# Editing a nanobody against an acyl-CoA thioesterase

The target was an acyl-CoA thioesterase from a Rhodospirillaceae bacterium.

Target sequence: MFRHKQLIRIMFADCDPARIMFYPRYFEWFDRACQDLFNAAGLDWTSIWAKHGMAGFPVVDASAKFLGPARMDETVELETWIDEWRGRTFVVKHVVRRDGVTLVEGQEIRVWALLDADAPKGARAGEIPEDVKALFDNGPLN

Starting nanobody, numbered sequentially: QVQLQESGGGLVQAGGSLRLSCAASGSVSRLDDPGWYRQAPGKQREFVAISLETVNFYAGSVKGRFTISRDNAKNTVYLQMNSLEPEDTAVYYCNVGVKGRDYWGQGTQVTVSA

Backbone model:
Amino acid sequence: MFRHKQLIRIMFADCDPARIMFYPRYFEWFDRACQDLFNAAGLDWTSIWAKHGMAGFPVVDASAKFLGPARMDETVELETWIDEWRGRTFVVKHVVRRDGVTLVEGQEIRVWALLDADAPKGARAGEIPEDVKALFDNGPLN
Amino acid sequence: QVQLQESGGGLVQAGGSLRLSCAASGSVSRLDDPGWYRQAPGKQREFVAISLETVNFYAGSVKGRFTISRDNAKNTVYLQMNSLEPEDTAVYYCNVGVKGRDYWGQGTQVTVSA
């Protein structure tokens, strides 16, 4: 599976008053990391949306397990990958680590949404193209 | 190899009800994102209902009248269609994902007479 890794330094603005990572920030990181994952696989966010007629990847489920604190001024590794293709949805997984120790496990289930002016809210769930899935060849296929 | 078999279509008077079934067989571990689509003569295939995780979505024209459901033990997805209207006349197709691949049924005709 193709995996994207990045190092993030935890800044003052990311933390609560106890200087521990403010938990909603992880979901902001996960959202941006999904875009970064696609960009790293060669699917530039804006050009690919035009090519495939995309409305985006709306989330229908998001969850996380907070296994340990991350603190101001620490550097953590965020690893992101597509764990599963489900037809019209896909599962994105995230792991936040400090020095190899897992601090957070995150998961999002996202819709492959196509633009459709006649659909509710202007979009519908569409088939995920095989050429897109091939860019993530090492992704888990259950 | 996955095969989808739709059933439950037929002729019904306006205001009536039908229940469509789509049974998956072959190498099926789990049905993903099961959905129903329909195609009326001379029109493009259109979305009817889909089950995404535990959340169901419906086309505006059928919301409140149609209900998608599934029986995971039987690898079967259903569409309960109530208060049928002549505009619901179409061939209904099921669509499912299995192990990351997309499968379509052969279609079942639903005809609603005035």

All structures and outcomes here are computed predictions, not measurements.

## Round 1: D32->Y + N95->S

Variant D32->Y + N95->S showed a predicted gain in affinity and became the working design. In CDR1, D32 had placed a negative charge near target E84. Tyrosine replaced this likely repulsion with a hydrogen bond and still lay against target R86. In CDR3, the shorter S95 gave up asparagine's hydrogen bond to target R88.

The binder also lost its R30 and D102 salt bridges to target E84 and R88, respectively. Relief of repulsion may have outweighed these losses, but neither edit was tested alone.

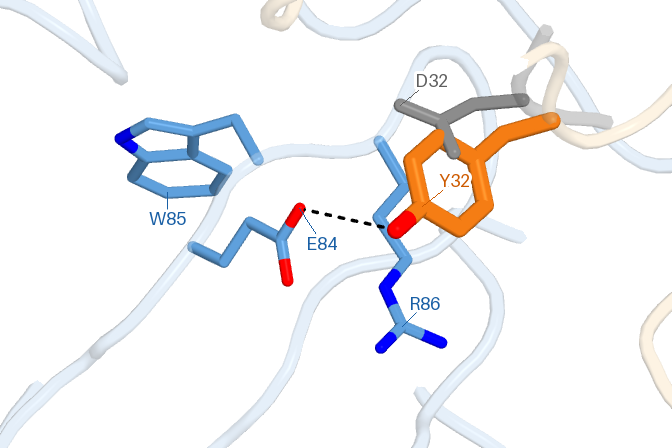
D32->Y beside target E84, W85 and R86, with the old side chain gray, the new one orange and target residues blue. Here and below, any dashes link polar atoms that lie close in one sampled model; the text counts only contacts that most of the models share.

## Round 2: G100->R

Carrying G100->R, the binder was probably much weaker than the working design. The backbone of this CDR3 glycine had hydrogen-bonded to target K133 and the backbone of target W85. With arginine, no reliable pose emerged, perhaps because so close an approach left little room for a side chain.

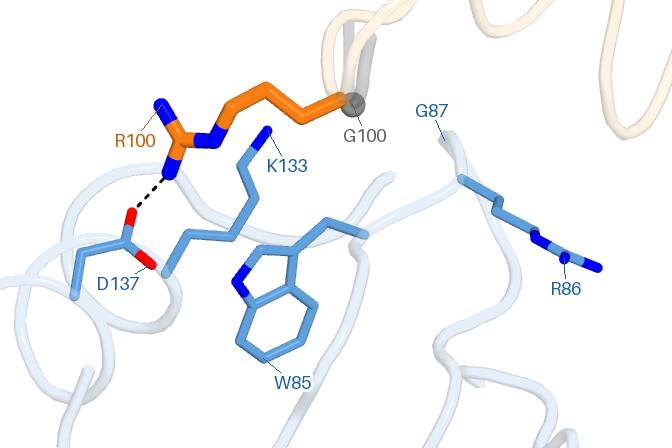
G100->R with target W85, R86, G87, K133 and D137.

## Round 3: Y32->Q

Our model estimated that Y32->Q greatly diminished binding. Tyrosine had hydrogen-bonded to target E84 while resting on target R86, and the variant could not be placed with confidence. Glutamine can donate a hydrogen bond, but lacks a flat ring to lay against arginine.

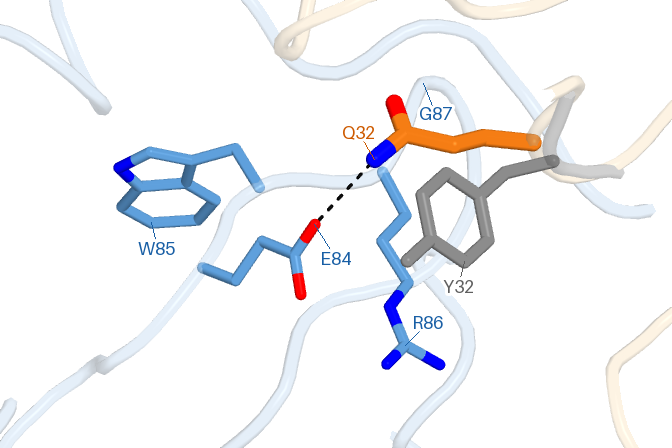
Y32->Q with target E84, W85, R86 and G87.

## Round 4: D33->M + S95->Q

Upon D33->M + S95->Q, the complex was predicted to form far less readily. D33, in CDR1, had hydrogen-bonded to the backbone of target R88 and T89 and to the T89 side chain, whereas S95 only grazed R88. Methionine could not be expected to replace those bonds, but with paired edits and an uncertain pose, the cause remained open.

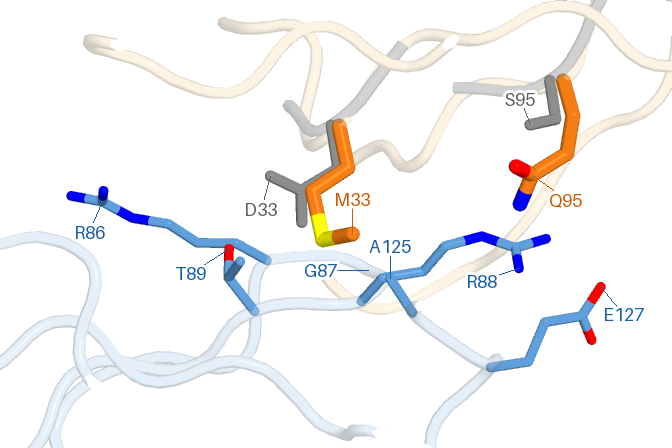
D33->M + S95->Q overlaid on the earlier pose, near target R86, G87, R88 and T89.

## Round 5: G100->Q

Our model suggested that G100->Q severely hindered recognition of the target. Glycine's backbone bonds to target W85 and K133 again gave way to an uncertain pose. Since glutamine is neutral, size or backbone geometry seemed a likelier explanation than charge.

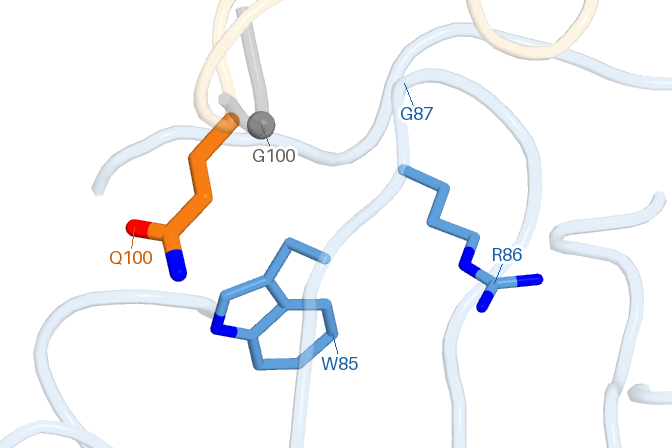
G100->Q with target W85, R86 and G87.

## Round 6: D102->N

The binder carrying D102->N outperformed the working design in predicted binding and replaced it. This CDR3 aspartate had sat against target E127, pairing like charges. Asparagine kept that contact without the charge, and also touched target G87 and hydrogen-bonded to its backbone. Binder S95 gained a hydrogen bond to target R88. The amide probably helped by removing repulsion and supplying a donor.

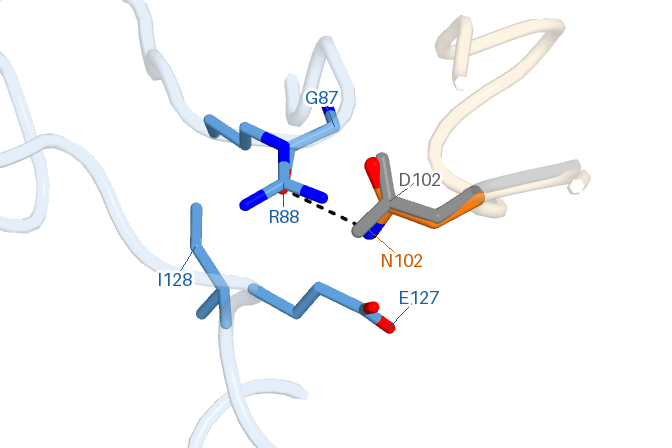
D102->N with target G87, R88, E127 and I128.

## Round 7: N102->R

Variant N102->R showed a large predicted loss in affinity. Arginine might have paired with target E127, yet no dependable pose was found. Its long side chain may not have fitted where asparagine lay between target G87 and E127.

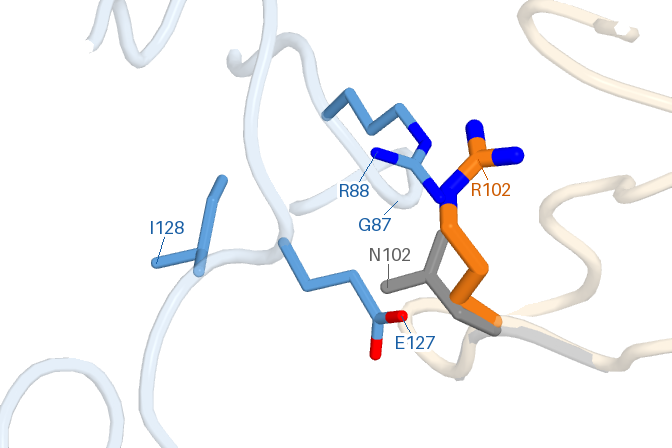
N102->R overlaid on the earlier pose, near target G87, R88, E127 and I128.

## Round 8: D33->G

Carrying D33->G, the binder was probably far weaker than the working design. Glycine removed the side chain that had hydrogen-bonded to target R88 and T89, leaving the pose uncertain. Added bulk could not be responsible, which pointed to those bonds, though a more flexible CDR1 may also have contributed.

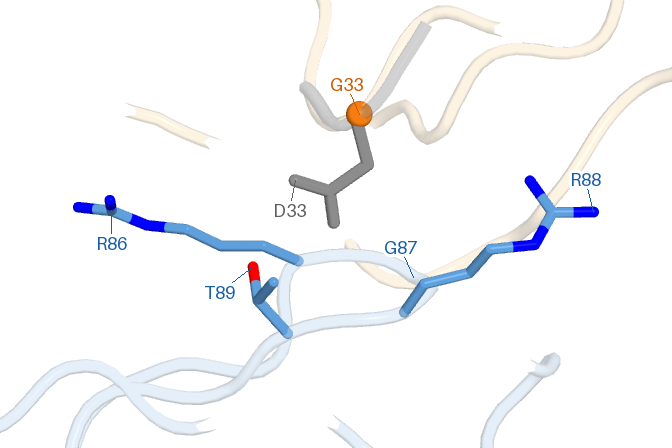
D33->G with target R86, G87, R88 and T89.

## Round 9: Y58->F

Our model estimated that Y58->F left binding essentially unchanged. Both rings at this CDR2 position only brushed target P120, so the hydroxyl apparently contributed little. The working design kept Y58.

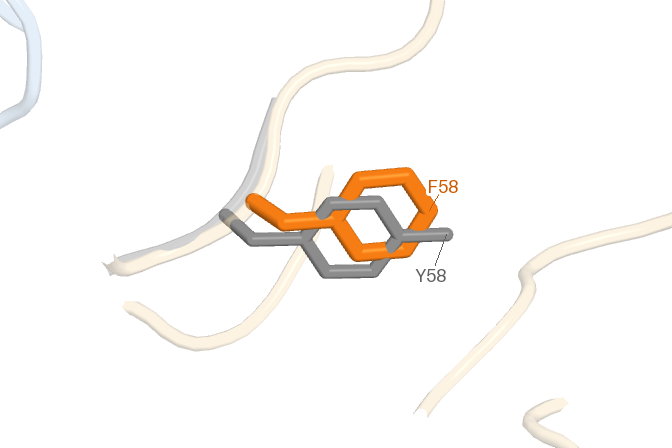
Y58->F, with no target residue close enough to be drawn.

## Round 10: D33->L + N102->Y

Upon D33->L + N102->Y, the modelled complex formed much less readily. Leucine removed the polar group facing target R88 and T89, while tyrosine replaced the compact amide bonded to target G87. No convincing pose emerged, and either edit could have been responsible.

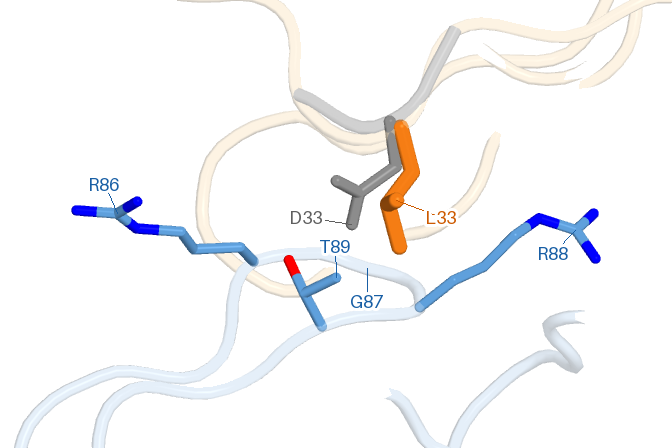
D33->L overlaid on the earlier pose, near target R86, G87, R88 and T89.

## Round 11: G97->V

Our model suggested that G97->V strongly hindered recognition. This CDR3 glycine had made only glancing contact with target R86 and G87, whereas valine pressed against G87. Binder D33 gained contact with G87 and a salt bridge to target R88, and binder I50 also met R88. However, D33 lost its packing and hydrogen bonds with target T89. The added bulk seemed to displace an anchor that the new contacts could not replace.

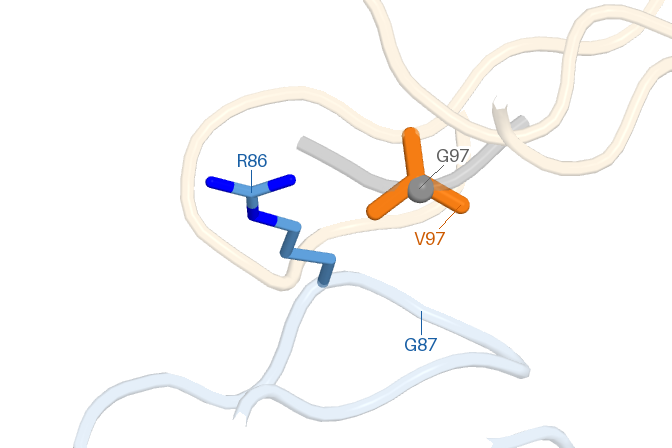
G97->V with target R86 and G87.

## Round 12: D33->M

The binder carrying D33->M fell far short of the working design in predicted binding. Without aspartate's bonds to target R88 and T89, it had no well-defined pose. Methionine alone was thus enough to cause a loss like that of round 4. Since glycine had also fared badly, the polar group probably mattered more than filling space.

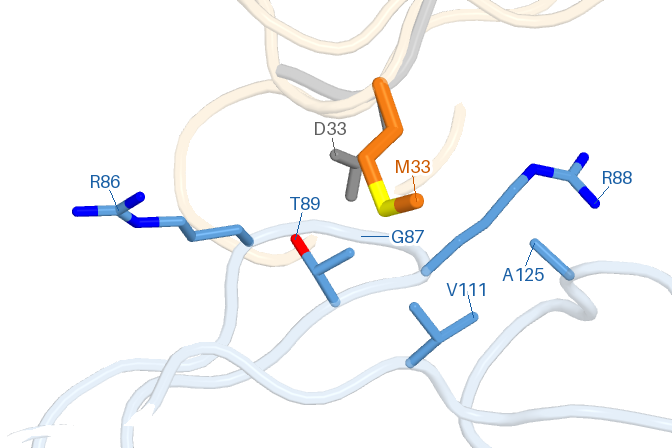
D33->M overlaid on the earlier pose, near target R88, T89, V111 and A125.

## Round 13: Y32->Q

Variant Y32->Q, now combined with the inherited N102, again showed a large predicted loss in affinity and an unreliable pose. In this working design, Y32 lay against target R86 without a steady hydrogen bond to target E84, strengthening the inference that the ring itself mattered.

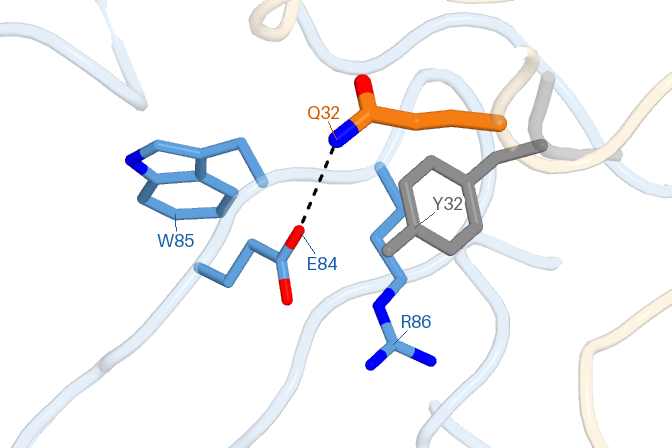
Y32->Q with target E84, W85 and R86.

## Round 14: N102->S

Carrying N102->S, the binder was probably much weaker than the working design. Serine still touched target E127 but lost both the packing and the hydrogen bond with target G87. Removing the original charge was apparently not enough: the site seemed to need asparagine's reach too.

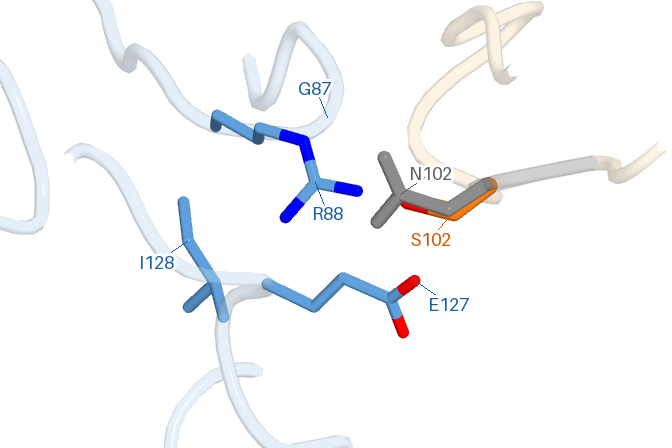
N102->S with target G87, R88, E127 and I128.

## Round 15: D33->N + G100->L

Our model estimated that D33->N + G100->L sharply diminished binding. Asparagine kept aspartate's shape but neutralized the group facing target R88 and T89, and leucine added bulk beside target W85. The pose was uncertain. Given the earlier results at position 100, leucine might have sufficed, so the effect of N33 remained unknown.

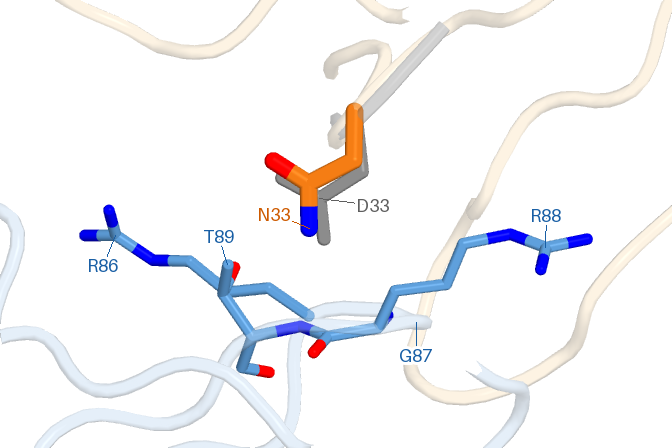
D33->N overlaid on the earlier pose, near target R86, G87, R88 and T89.

## Round 16: F57->W

Upon F57->W, the complex was predicted to form more readily, and this variant became the working design. The CDR2 phenylalanine had made no lasting target contact. Tryptophan's larger ring reached target P58, V111, K121, R124 and A125, probably burying nonpolar surface, including the hydrocarbon parts of lysine and arginine.

Binder F47 and I50 also gained packing on target R124 and R88, respectively, and binder T54 hydrogen-bonded to the backbone of target V60.

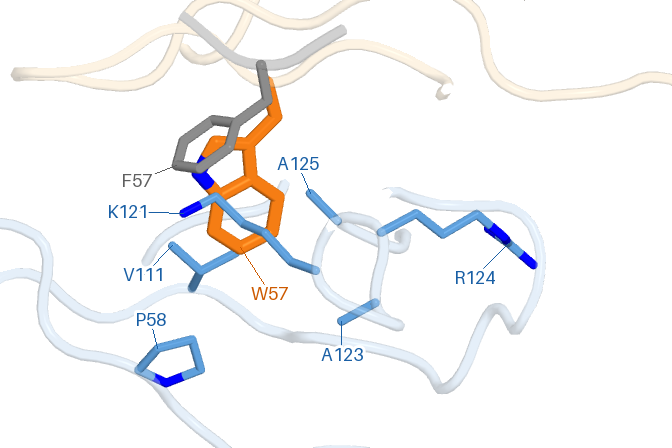
F57->W with target P58, V111, K121, A123, R124 and A125.

## Round 17: A59->M + G97->D

Our model suggested that A59->M + G97->D greatly hindered recognition. In CDR2, methionine merely skimmed target P120, as alanine had. D97 lay against target R86 and G87 and hydrogen-bonded to the G87 backbone, but binder N102 lost its hold on G87, and binder G100 lost its bond to target W85. As with valine, a side chain at 97 seemed to disrupt neighboring contacts, although A59->M could not be ruled out.

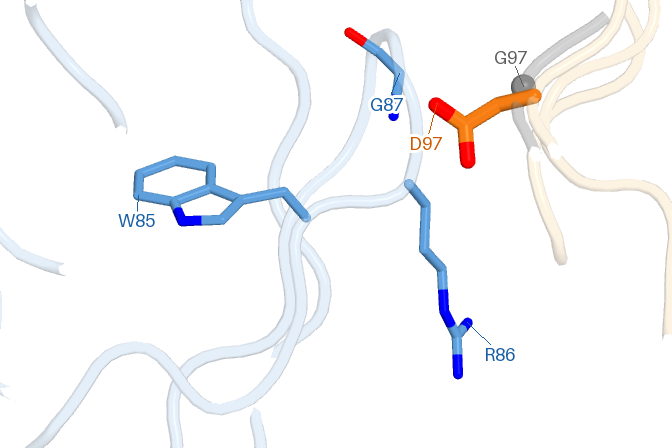
G97->D with target W85, R86 and G87.

## Round 18: Y32->H

The binder carrying Y32->H roughly matched the working design in predicted binding. Like tyrosine here, histidine hydrogen-bonded to target E84 and rested on target R86, consistent with a preference for a polar aromatic ring. The working design kept Y32.

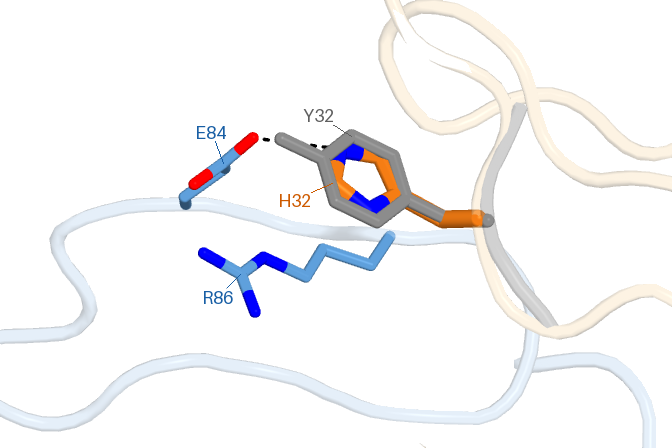
Y32->H with target E84 and R86.

## What the target wants from a binder

The best design carried D32->Y + F57->W + N95->S + D102->N. It had a confidently modelled interface and was predicted to bind far better than the starting nanobody.

Final sequence: QVQLQESGGGLVQAGGSLRLSCAASGSVSRLYDPGWYRQAPGKQREFVAISLETVNWYAGSVKGRFTISRDNAKNTVYLQMNSLEPEDTAVYYCSVGVKGRNYWGQGTQVTVSA

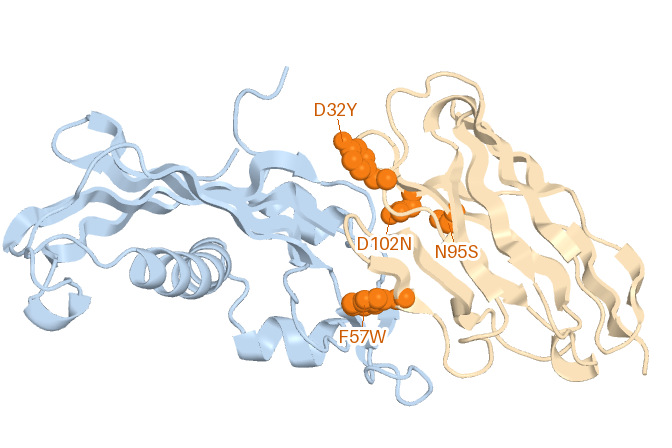
The final complex, with the target pale blue, the binder pale orange and side chains that differ from the start as orange spheres.

The predictions favored a close fit to the target segment from E84 to T89. Binder position 32 suited an aromatic hydrogen-bond donor, tyrosine or histidine, against target E84 and R86. Position 33 favored aspartate, bonded to target R88 and T89. Position 102 favored asparagine, neutral beside target E127 and long enough to reach the backbone of target G87. Glycine was preferred at 97 and 100, where room appeared scarce. Away from this segment, position 57 favored tryptophan against the patch around target P58, V111 and R124.

The binder's E53 salt bridge to target R86, Y37 hydrogen bond to target R88 and W104 hydrogen bond to target E127 also supported the modelled interface, but went untested. The separate value of S95 was unresolved.

The predictions argued against acidic side chains facing target E84 or E127, and against glutamine at binder position 32, glycine or methionine at 33, arginine or serine at 102, and added bulk at 97 or 100. New contacts did not pay when they came at the expense of the hydrogen bonds along the target's E84 to T89 segment.